Q: An aspartate on a loop of the target sits amid a cluster of binder side chains. The target is a bacterial CMP/dCMP-type deaminase domain-containing protein, and its partner is an 80-residue minibinder.

Target sequence: MPEIKQQFMIRALELGEHARTKTGDNPWVGCVIVKGGKVLGEGYTHPPGKLHAEADAIRNAEAQGYSLTGATLYCTVEPCSFRGRTPSCAKTIVEKQISHVVISIRDPHPQVNGEGIRLLREGGITVTEGVEEQSVRRSLQDWLSGWE

Starting binder: DEDSFDYADFFSRFSEGDADILFNLSYAMARIKYTIPELEAKAQATVDEIRSSITEEQLELVRRMIAFELRQVRERLAAQ

A model of the two together, with the target as the first chain:
């Protein structure tokens, strides 16, 4: 299992913060894909109707010619389990053969919470939760306050 | 049945873009940040945004989702 490095989750958090005012009612999420200590791609949540952080990071990594096989994906919030007629972010991560997903917080939406993680694990992906949880919750505080 | 909604099946019936717009609405509806009238207005604005790209059958599904979420909000508010 690759070593988890908090710095990559901190970078993901910083990426998500750049999207803060542009996500509508969606959380502002950041994503960093790493292999062999190297960042292959970065992404953040785009406005509603456009790319999620994970899809953005995958697109950017592949645009540079990187294979994602065996990579670790850091994401501030649990990857989505559904996305219209196209594969969800969780299913896409499985399809790209990413081997480890590191998540800070679960999605608090009652219809989402845990389902992304379940899909990832069913696809053979190792999932680690809770990395930089307090920092990410602080970043998302205004968004999270509507659930409590 | 009344306490759950099959979002995986629901979203699978829409284009990626429309599903993501509806996903944004589902977050607005699930959060206790807005009044019921504000959520009704957001729901109508969302329907208006995607209306030209969806069928009458899909619109009925969207209305069922909105009704489900509004009921969940009302139940949460009543429990406070």
């Amino acid at each position: 299992m690759p070593e988890i490095k908090q710095q990559f989750m901190i970078r993901a958090l910083e990426l998500g913060e750049h999207a803060r005012t542009k996500t509508g009612d969606n959380p502002w999420v950041g994503c960093v894909i790493v292999k062999g200590g190297k960042v292959l791609g970065e992404g953040y949540t785009h406005p509603p109707g456009k790319l999620h952080a994970e899809a953005d990071a995958i697109r950017n990594a592949e645009a540079q010619g990187y294979s994602l096989t065996g990579a670790t994906l850091y994401c501030t919030v649990e990857p989505c389990s559904f996305r219209g007629r196209t594969p969800s972010c969780a299913k896409t991560i499985v399809e790209k053969q990413i081997s480890h997903v590191v998540i800070s917080i679960r999605d608090p939406h009652p219809q989402v919470n845990g389902e992304g993680i379940r899909l990832l694990r069913e696809g053979g992906i190792t999932v680690t939760e809770g990395v930089e949880e307090q920092s990410v919750r602080r970043s998302l505080q205004d968004w999270l306050s509507g659930w409590e | 049945d009344e306490d759950s909604f099959d979002y995986a099946d629901f979203f699978s019936r829409f284009s990626e873009g429309d599903a993501d717009i509806l996903f944004n609405l589902s977050y607005a509806m699930a959060r206790i940040k807005y009044t019921i009238p504000e959520l009704e207005a957001k729901a109508q604005a969302t329907v208006d945004e995607i209306r030209s790209s969806i069928t009458e059958e899909q619109l009925e599904l969207v209305r069922r989702m909105i009704a489900f979420e509004l009921r969940q909000v009302r139940e949460r508010l009543a429990a406070q």

How do the two fit together?

A: All the structures and binding outcomes here are computational estimates, and none has been measured. That aspartate is the target's D25, surrounded by the binder's N24, Y27, A28, R31, Y34 and K42. Binder helix 2 provides most of the interface, while helix 1 reaches the target's F82, R85 and Q111. Each mutant is compared with the incumbent, the best design so far.

Q: Binder Y27, on helix 2, lies against the target's D25, N26, P27, D107, H109, W143 and W147, and hydrogen-bonds to D107. What does Y27K do?

A: It is predicted to weaken binding, so the starting design stays. The mutant cannot be placed reliably on the target, which leaves the lysine's contacts unknown.

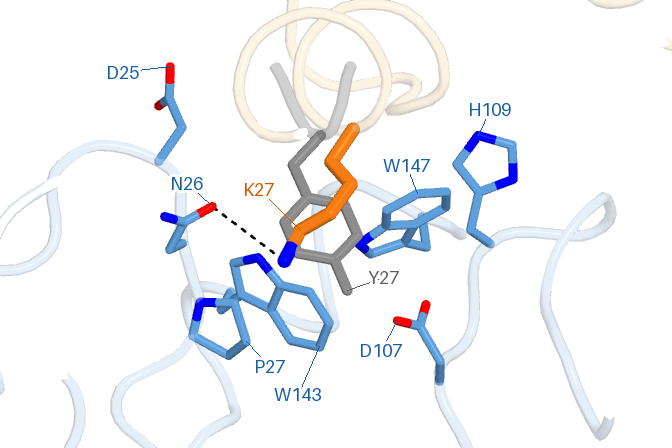
Y27K, with the old side chain in gray, the new one in orange and target residues, including D107, H109 and W147, in blue. Here and below, any dashes link polar atoms that lie close in one sampled model; the discussion ignores those that don't recur across predictions.

Q: In the loop after helix 2, binder I32 makes a backbone-to-backbone hydrogen bond with target G146. How about I32K?

A: That is predicted to stabilize the complex, and the mutant becomes the incumbent. K32 keeps the backbone bond and also rests against target E148, although binder Y7 loses contact with target F82, and binder F23 with target H52. A positive side chain probably suits the target's acidic end better than isoleucine does.

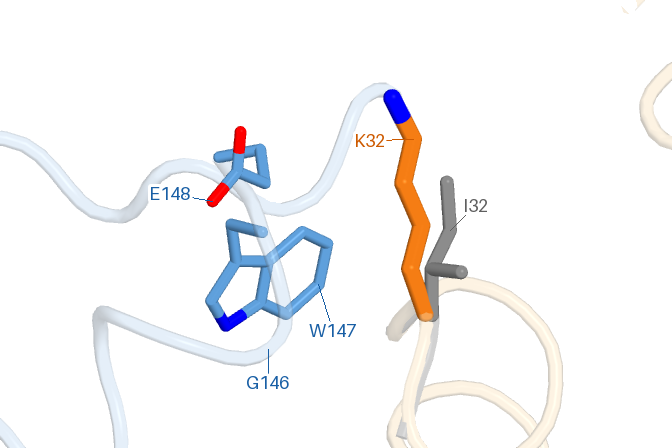
I32K beside target G146, W147 and E148.

Q: Binder A28, in helix 2, touches target D25. What happens with A28K?

A: It is predicted to destabilize the complex severely and is dropped. No trustworthy bound arrangement emerges. One inference is that the crowded space around D25 cannot take a long side chain, even one of opposite charge.

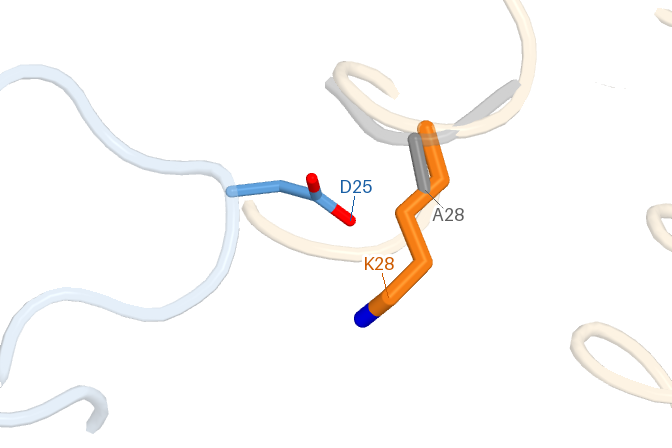
A28K next to target D25.

Q: Y27F removes the hydroxyl that binder Y27 offers to target D107. How does it fare?

A: It is expected to hurt, so tyrosine stays. Phenylalanine still meets the target's D25, N26, H109, W143 and W147, but loses P27 and D107, hydrogen bond included. This suggests that a ring in this partly polar pocket benefits from carrying a hydrogen-bonding group.

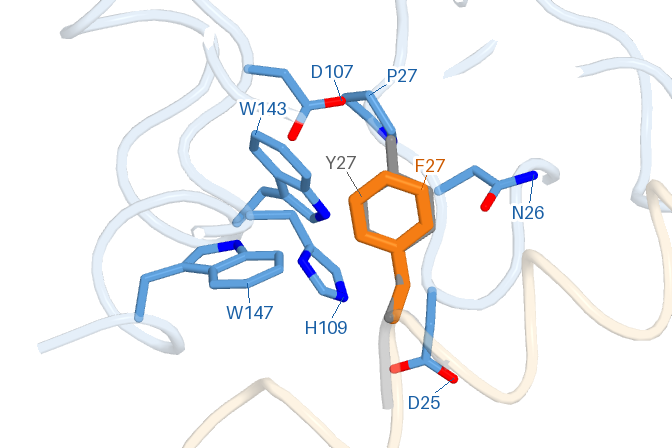
Y27F among target residues including P27, D107 and W143.

Q: And Y27L, putting an aliphatic side chain in the same pocket?

A: Leucine is predicted to be harmful and is not kept. It touches the target's D25, N26, H109 and W147, but misses P27, D107 and W143. It seems to fill less of the pocket while offering no polar bond in exchange.

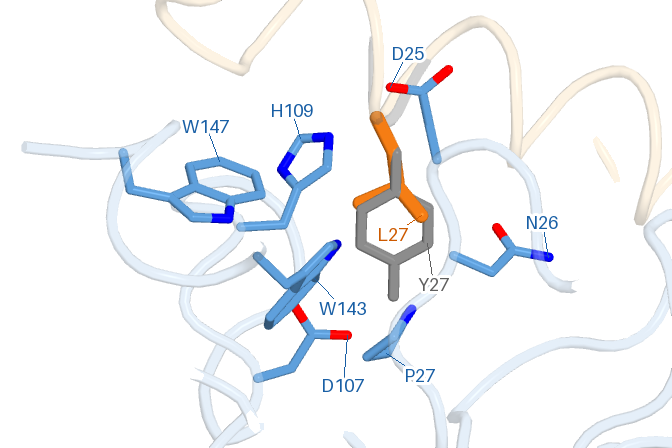
Y27L with target residues including D25, N26, H109 and W147.

Q: What if Y27K replaces that tyrosine now that the incumbent carries K32?

A: Here it is predicted to leave binding about the same, and the incumbent stands. Lysine gives up the tyrosine's contacts and hydrogen-bonds to target N26. Binder D20 and F23 gain packing on target H52 and C80 respectively, while binder Y7, F23 and N24 lose it on target Q111, V112 and N26. The new polar bond may compensate in a way phenylalanine and leucine cannot, but the contacts do not explain why Y27K fares differently in the two backgrounds.

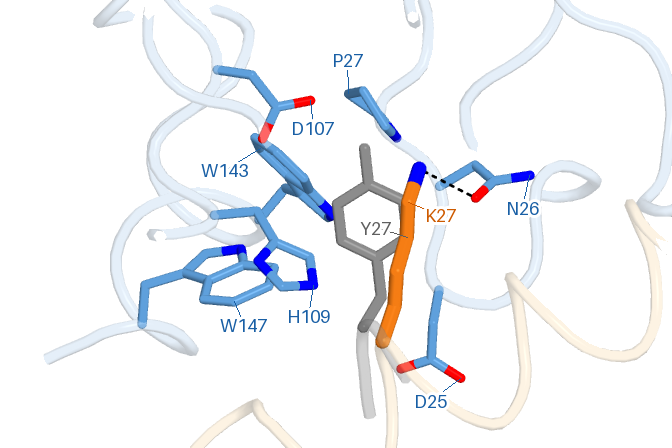
Y27K in the K32 background, with target residues including N26 and D107.

Q: Binder E16, early in helix 2, lies against target R83 and T86, with a salt bridge to the first and a hydrogen bond to the second. What comes of E16H?

A: The mutation is predicted to be harmless, but it does not displace the incumbent. Histidine retains only the packing on T86, and binder R31 gains a hydrogen bond to the backbone of target D142. The salt bridge appears dispensable, perhaps because water competes for those charges.

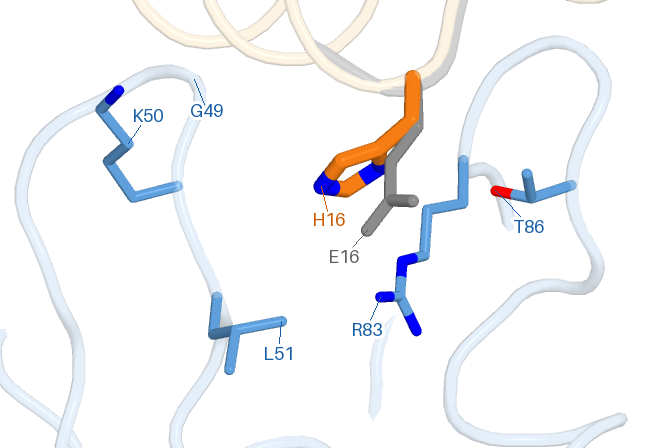
E16H near target K50, L51, R83 and T86.

Q: On helix 2, binder S26 hydrogen-bonds to target H109. Does S26N change anything?

A: Predicted binding is essentially unchanged, and serine stays. Asparagine also hydrogen-bonds to H109, so one small polar residue seems to stand in for the other.

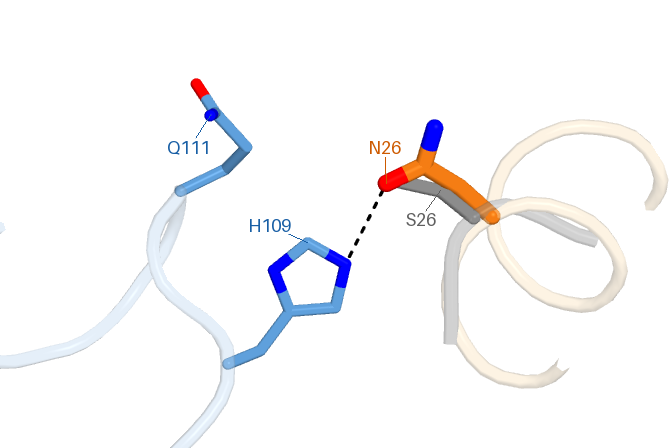
Binder S26N beside target H109 and Q111.

Q: What about S26Y, replacing that serine with a large ring?

A: This too is expected to be neutral and is not adopted. Tyrosine leans on target H109 without the hydrogen bond, while binder Y7, F23 and Y27 lose touch with target Q111, V112 and N26 respectively. The added packing may roughly offset those losses.

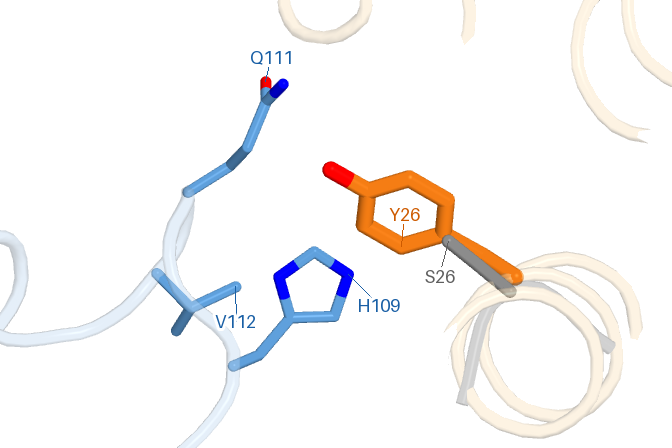
S26Y with target H109, Q111 and V112.

Q: Back at binder E16, the partner of target R83 and T86, what does E16Y do?

A: It is expected neither to help nor to hurt, so glutamate remains. Tyrosine exchanges those contacts for a hydrogen bond to the backbone of target H52. Together with histidine, it suggests that this position does not need a negative charge.

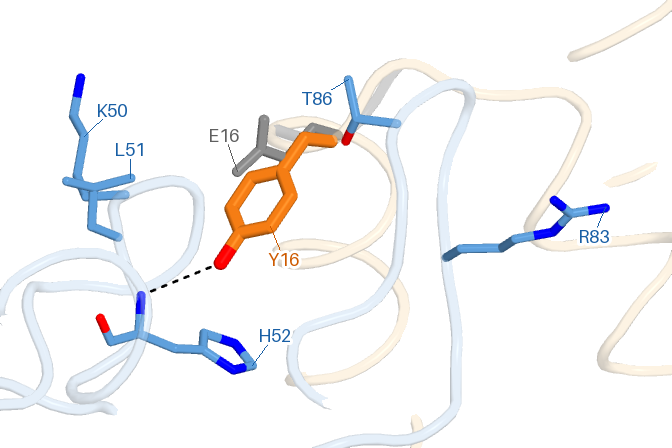
E16Y among target residues including H52, R83 and T86.

Q: A28R puts arginine where the binder's alanine meets target D25. What is the prediction?

A: Binding is predicted to weaken greatly, and alanine is retained. As with lysine, there is no dependable model of the complex to inspect. Both results fit a shortage of room, though extra positive charge near binder R31 and K42 could also matter.

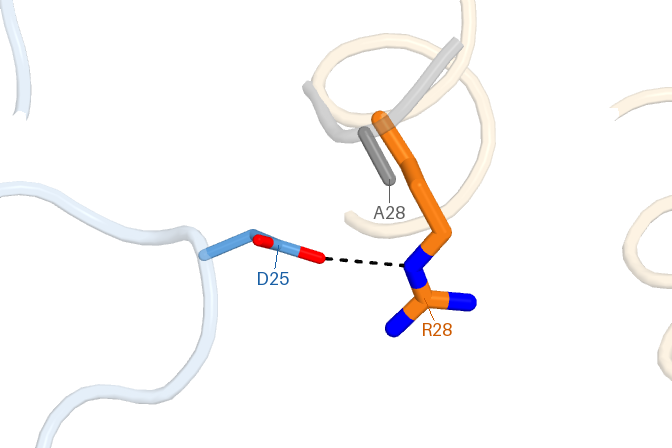
A28R beside target D25.

Q: Binder I21, in helix 2, rests on target G49. How does its isomer do, in I21L?

A: It is predicted to strengthen binding, giving a new incumbent with both L21 and K32. Leucine reaches target P48 as well as G49. Branching farther from the backbone probably lets it cover this proline-glycine stretch better, and leucine generally suits a helix better too.

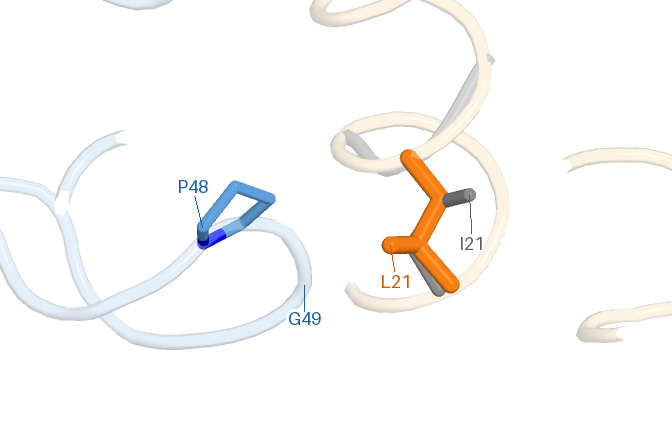
I21L against target P48 and G49.

Q: Over on helix 1, binder Y7 lies against target Q111. What follows from Y7F?

A: It is predicted to be harmless, without earning a place in the design. Phenylalanine keeps the Q111 contact, so the hydroxyl appears to add little here.

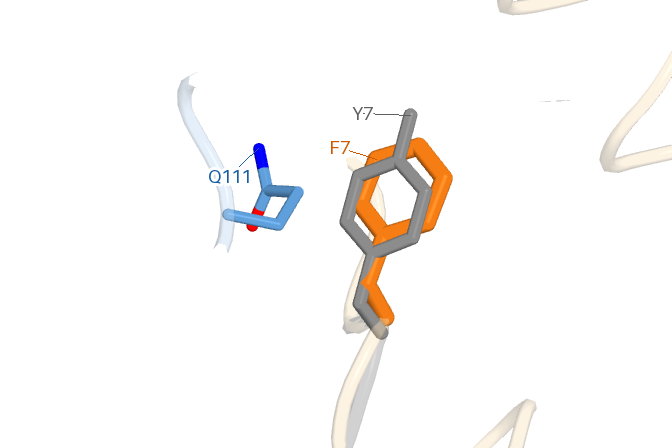
Y7F next to target Q111.

Q: Binder S12, also in helix 1, only grazes target G84 and R85. And S12L?

A: The predicted stability of the complex hardly moves, so S12 stays. Leucine is just as marginally in touch with those residues, and the position is probably too peripheral for added bulk to count.

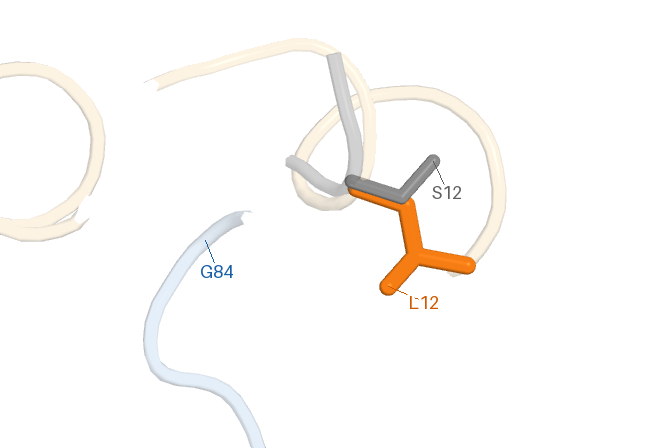
S12L near target G84.

Q: In helix 2, binder F23 now sits against target F82, H109 and V112. What does F23M do?

A: It is predicted to be helpful, and M23 joins L21 and K32 in the incumbent. Methionine keeps F82 and H109 but not V112. Elsewhere, binder D20 gains a hydrogen bond to target N26, and binder A8 loses contact with target F82. A flexible hydrophobic side chain may let the helix settle so that its polar neighbors pair better.

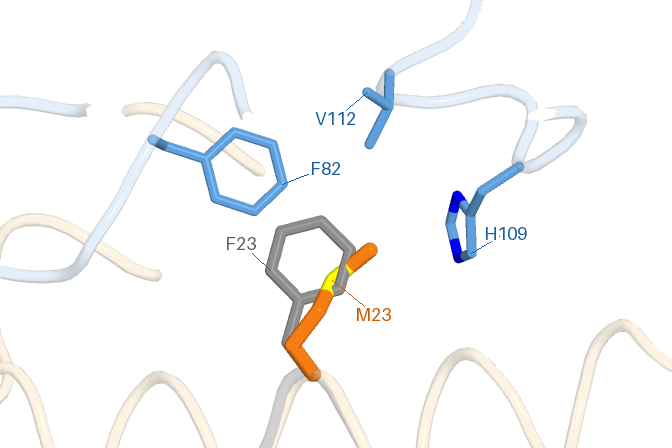
F23M among target F82, H109 and V112.

Q: Y7N swaps the binder's ring on target Q111 for a short amide. How does that come out?

A: It is predicted to destabilize the complex and is set aside. Asparagine scarcely reaches Q111, and the hydrogen bond from binder D20 to target N26 disappears. Since phenylalanine is tolerated, the ring's bulk is probably what matters at this position.

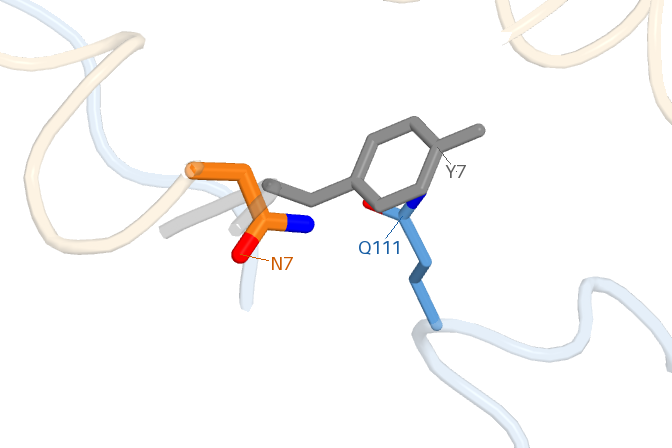
Y7N beside target Q111.

Q: Binder S15, in the loop between helices 1 and 2, just brushes target G84 and R85. What about S15Y?

A: This mutation is expected to hurt, so the incumbent holds. Tyrosine does settle against R85, and the contacts therefore leave the loss unexplained. Possibly the short turn prefers a small residue.

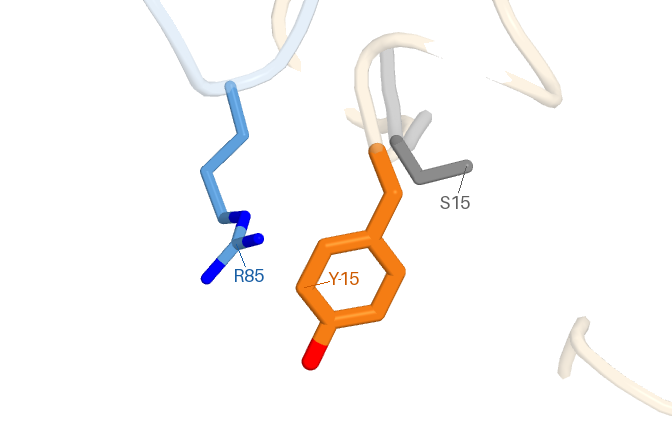
S15Y next to target R85.

Q: In that same loop, binder F14 shares a main-chain hydrogen bond with target R85. What is the effect of F14L?

A: No real change in binding is predicted, and F14 is kept. Leucine preserves the bond, which presumably depends little on which of these side chains is attached.

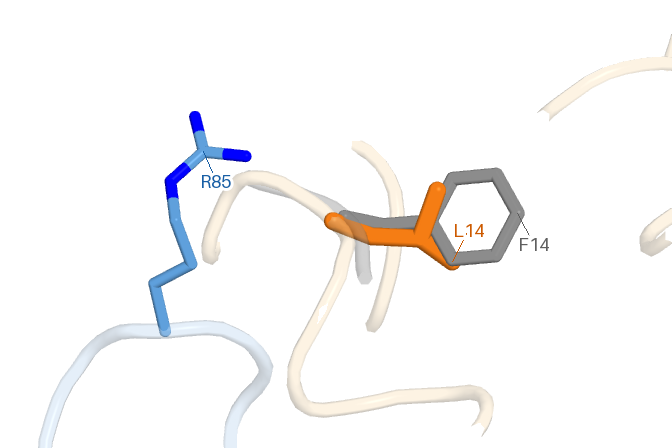
F14L beside target R85.

Q: Which design comes out best overall?

A: The one carrying I21L, F23M and I32K. It is predicted to bind far better than the starting design, and its interface is modelled with confidence.

Its sequence is: DEDSFDYADFFSRFSEGDADLLMNLSYAMARKKYTIPELEAKAQATVDEIRSSITEEQLELVRRMIAFELRQVRERLAAQ

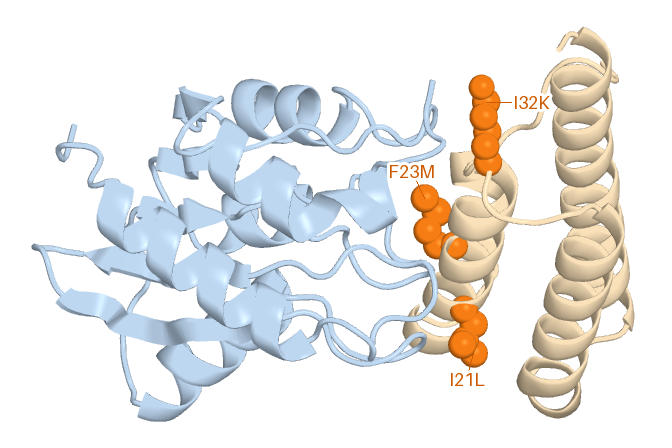
The whole final complex, with the target in pale blue, the binder in pale orange and the side chains changed by I21L, F23M and I32K as orange spheres.

Q: So what does this target want from a binder?

A: The predictions favor a helix laid across the target's loops, with close polar pairing around target D25. Binder N24 hydrogen-bonds to the backbone there, Y34 adds another hydrogen bond, and R31 and K42 form salt bridges. Nearby, binder D20 bonds to target N26, H52 and the backbone of G49. These binder positions are not varied, so their importance is inferred from the model alone.

Along helix 2, the predictions prefer leucine at binder position 21 to cover target P48 and G49, and methionine at 23 against target F82 and H109. Tyrosine is the safest choice at binder position 27, where it spans the pocket and bonds to target D107. Beyond the helix, they favor lysine at binder position 32, which forms a salt bridge with target E148 in the final model, and an aromatic ring at 7 against target Q111. Binder positions 12, 14, 16 and 26 tolerate the substitutions tried, with no predicted gain.

The predictions argue most strongly against lysine or arginine in place of binder A28, despite the target aspartate beside it. They also disfavor asparagine at binder position 7, tyrosine at 15, and the nonpolar phenylalanine or leucine at 27, where lysine is neutral at best.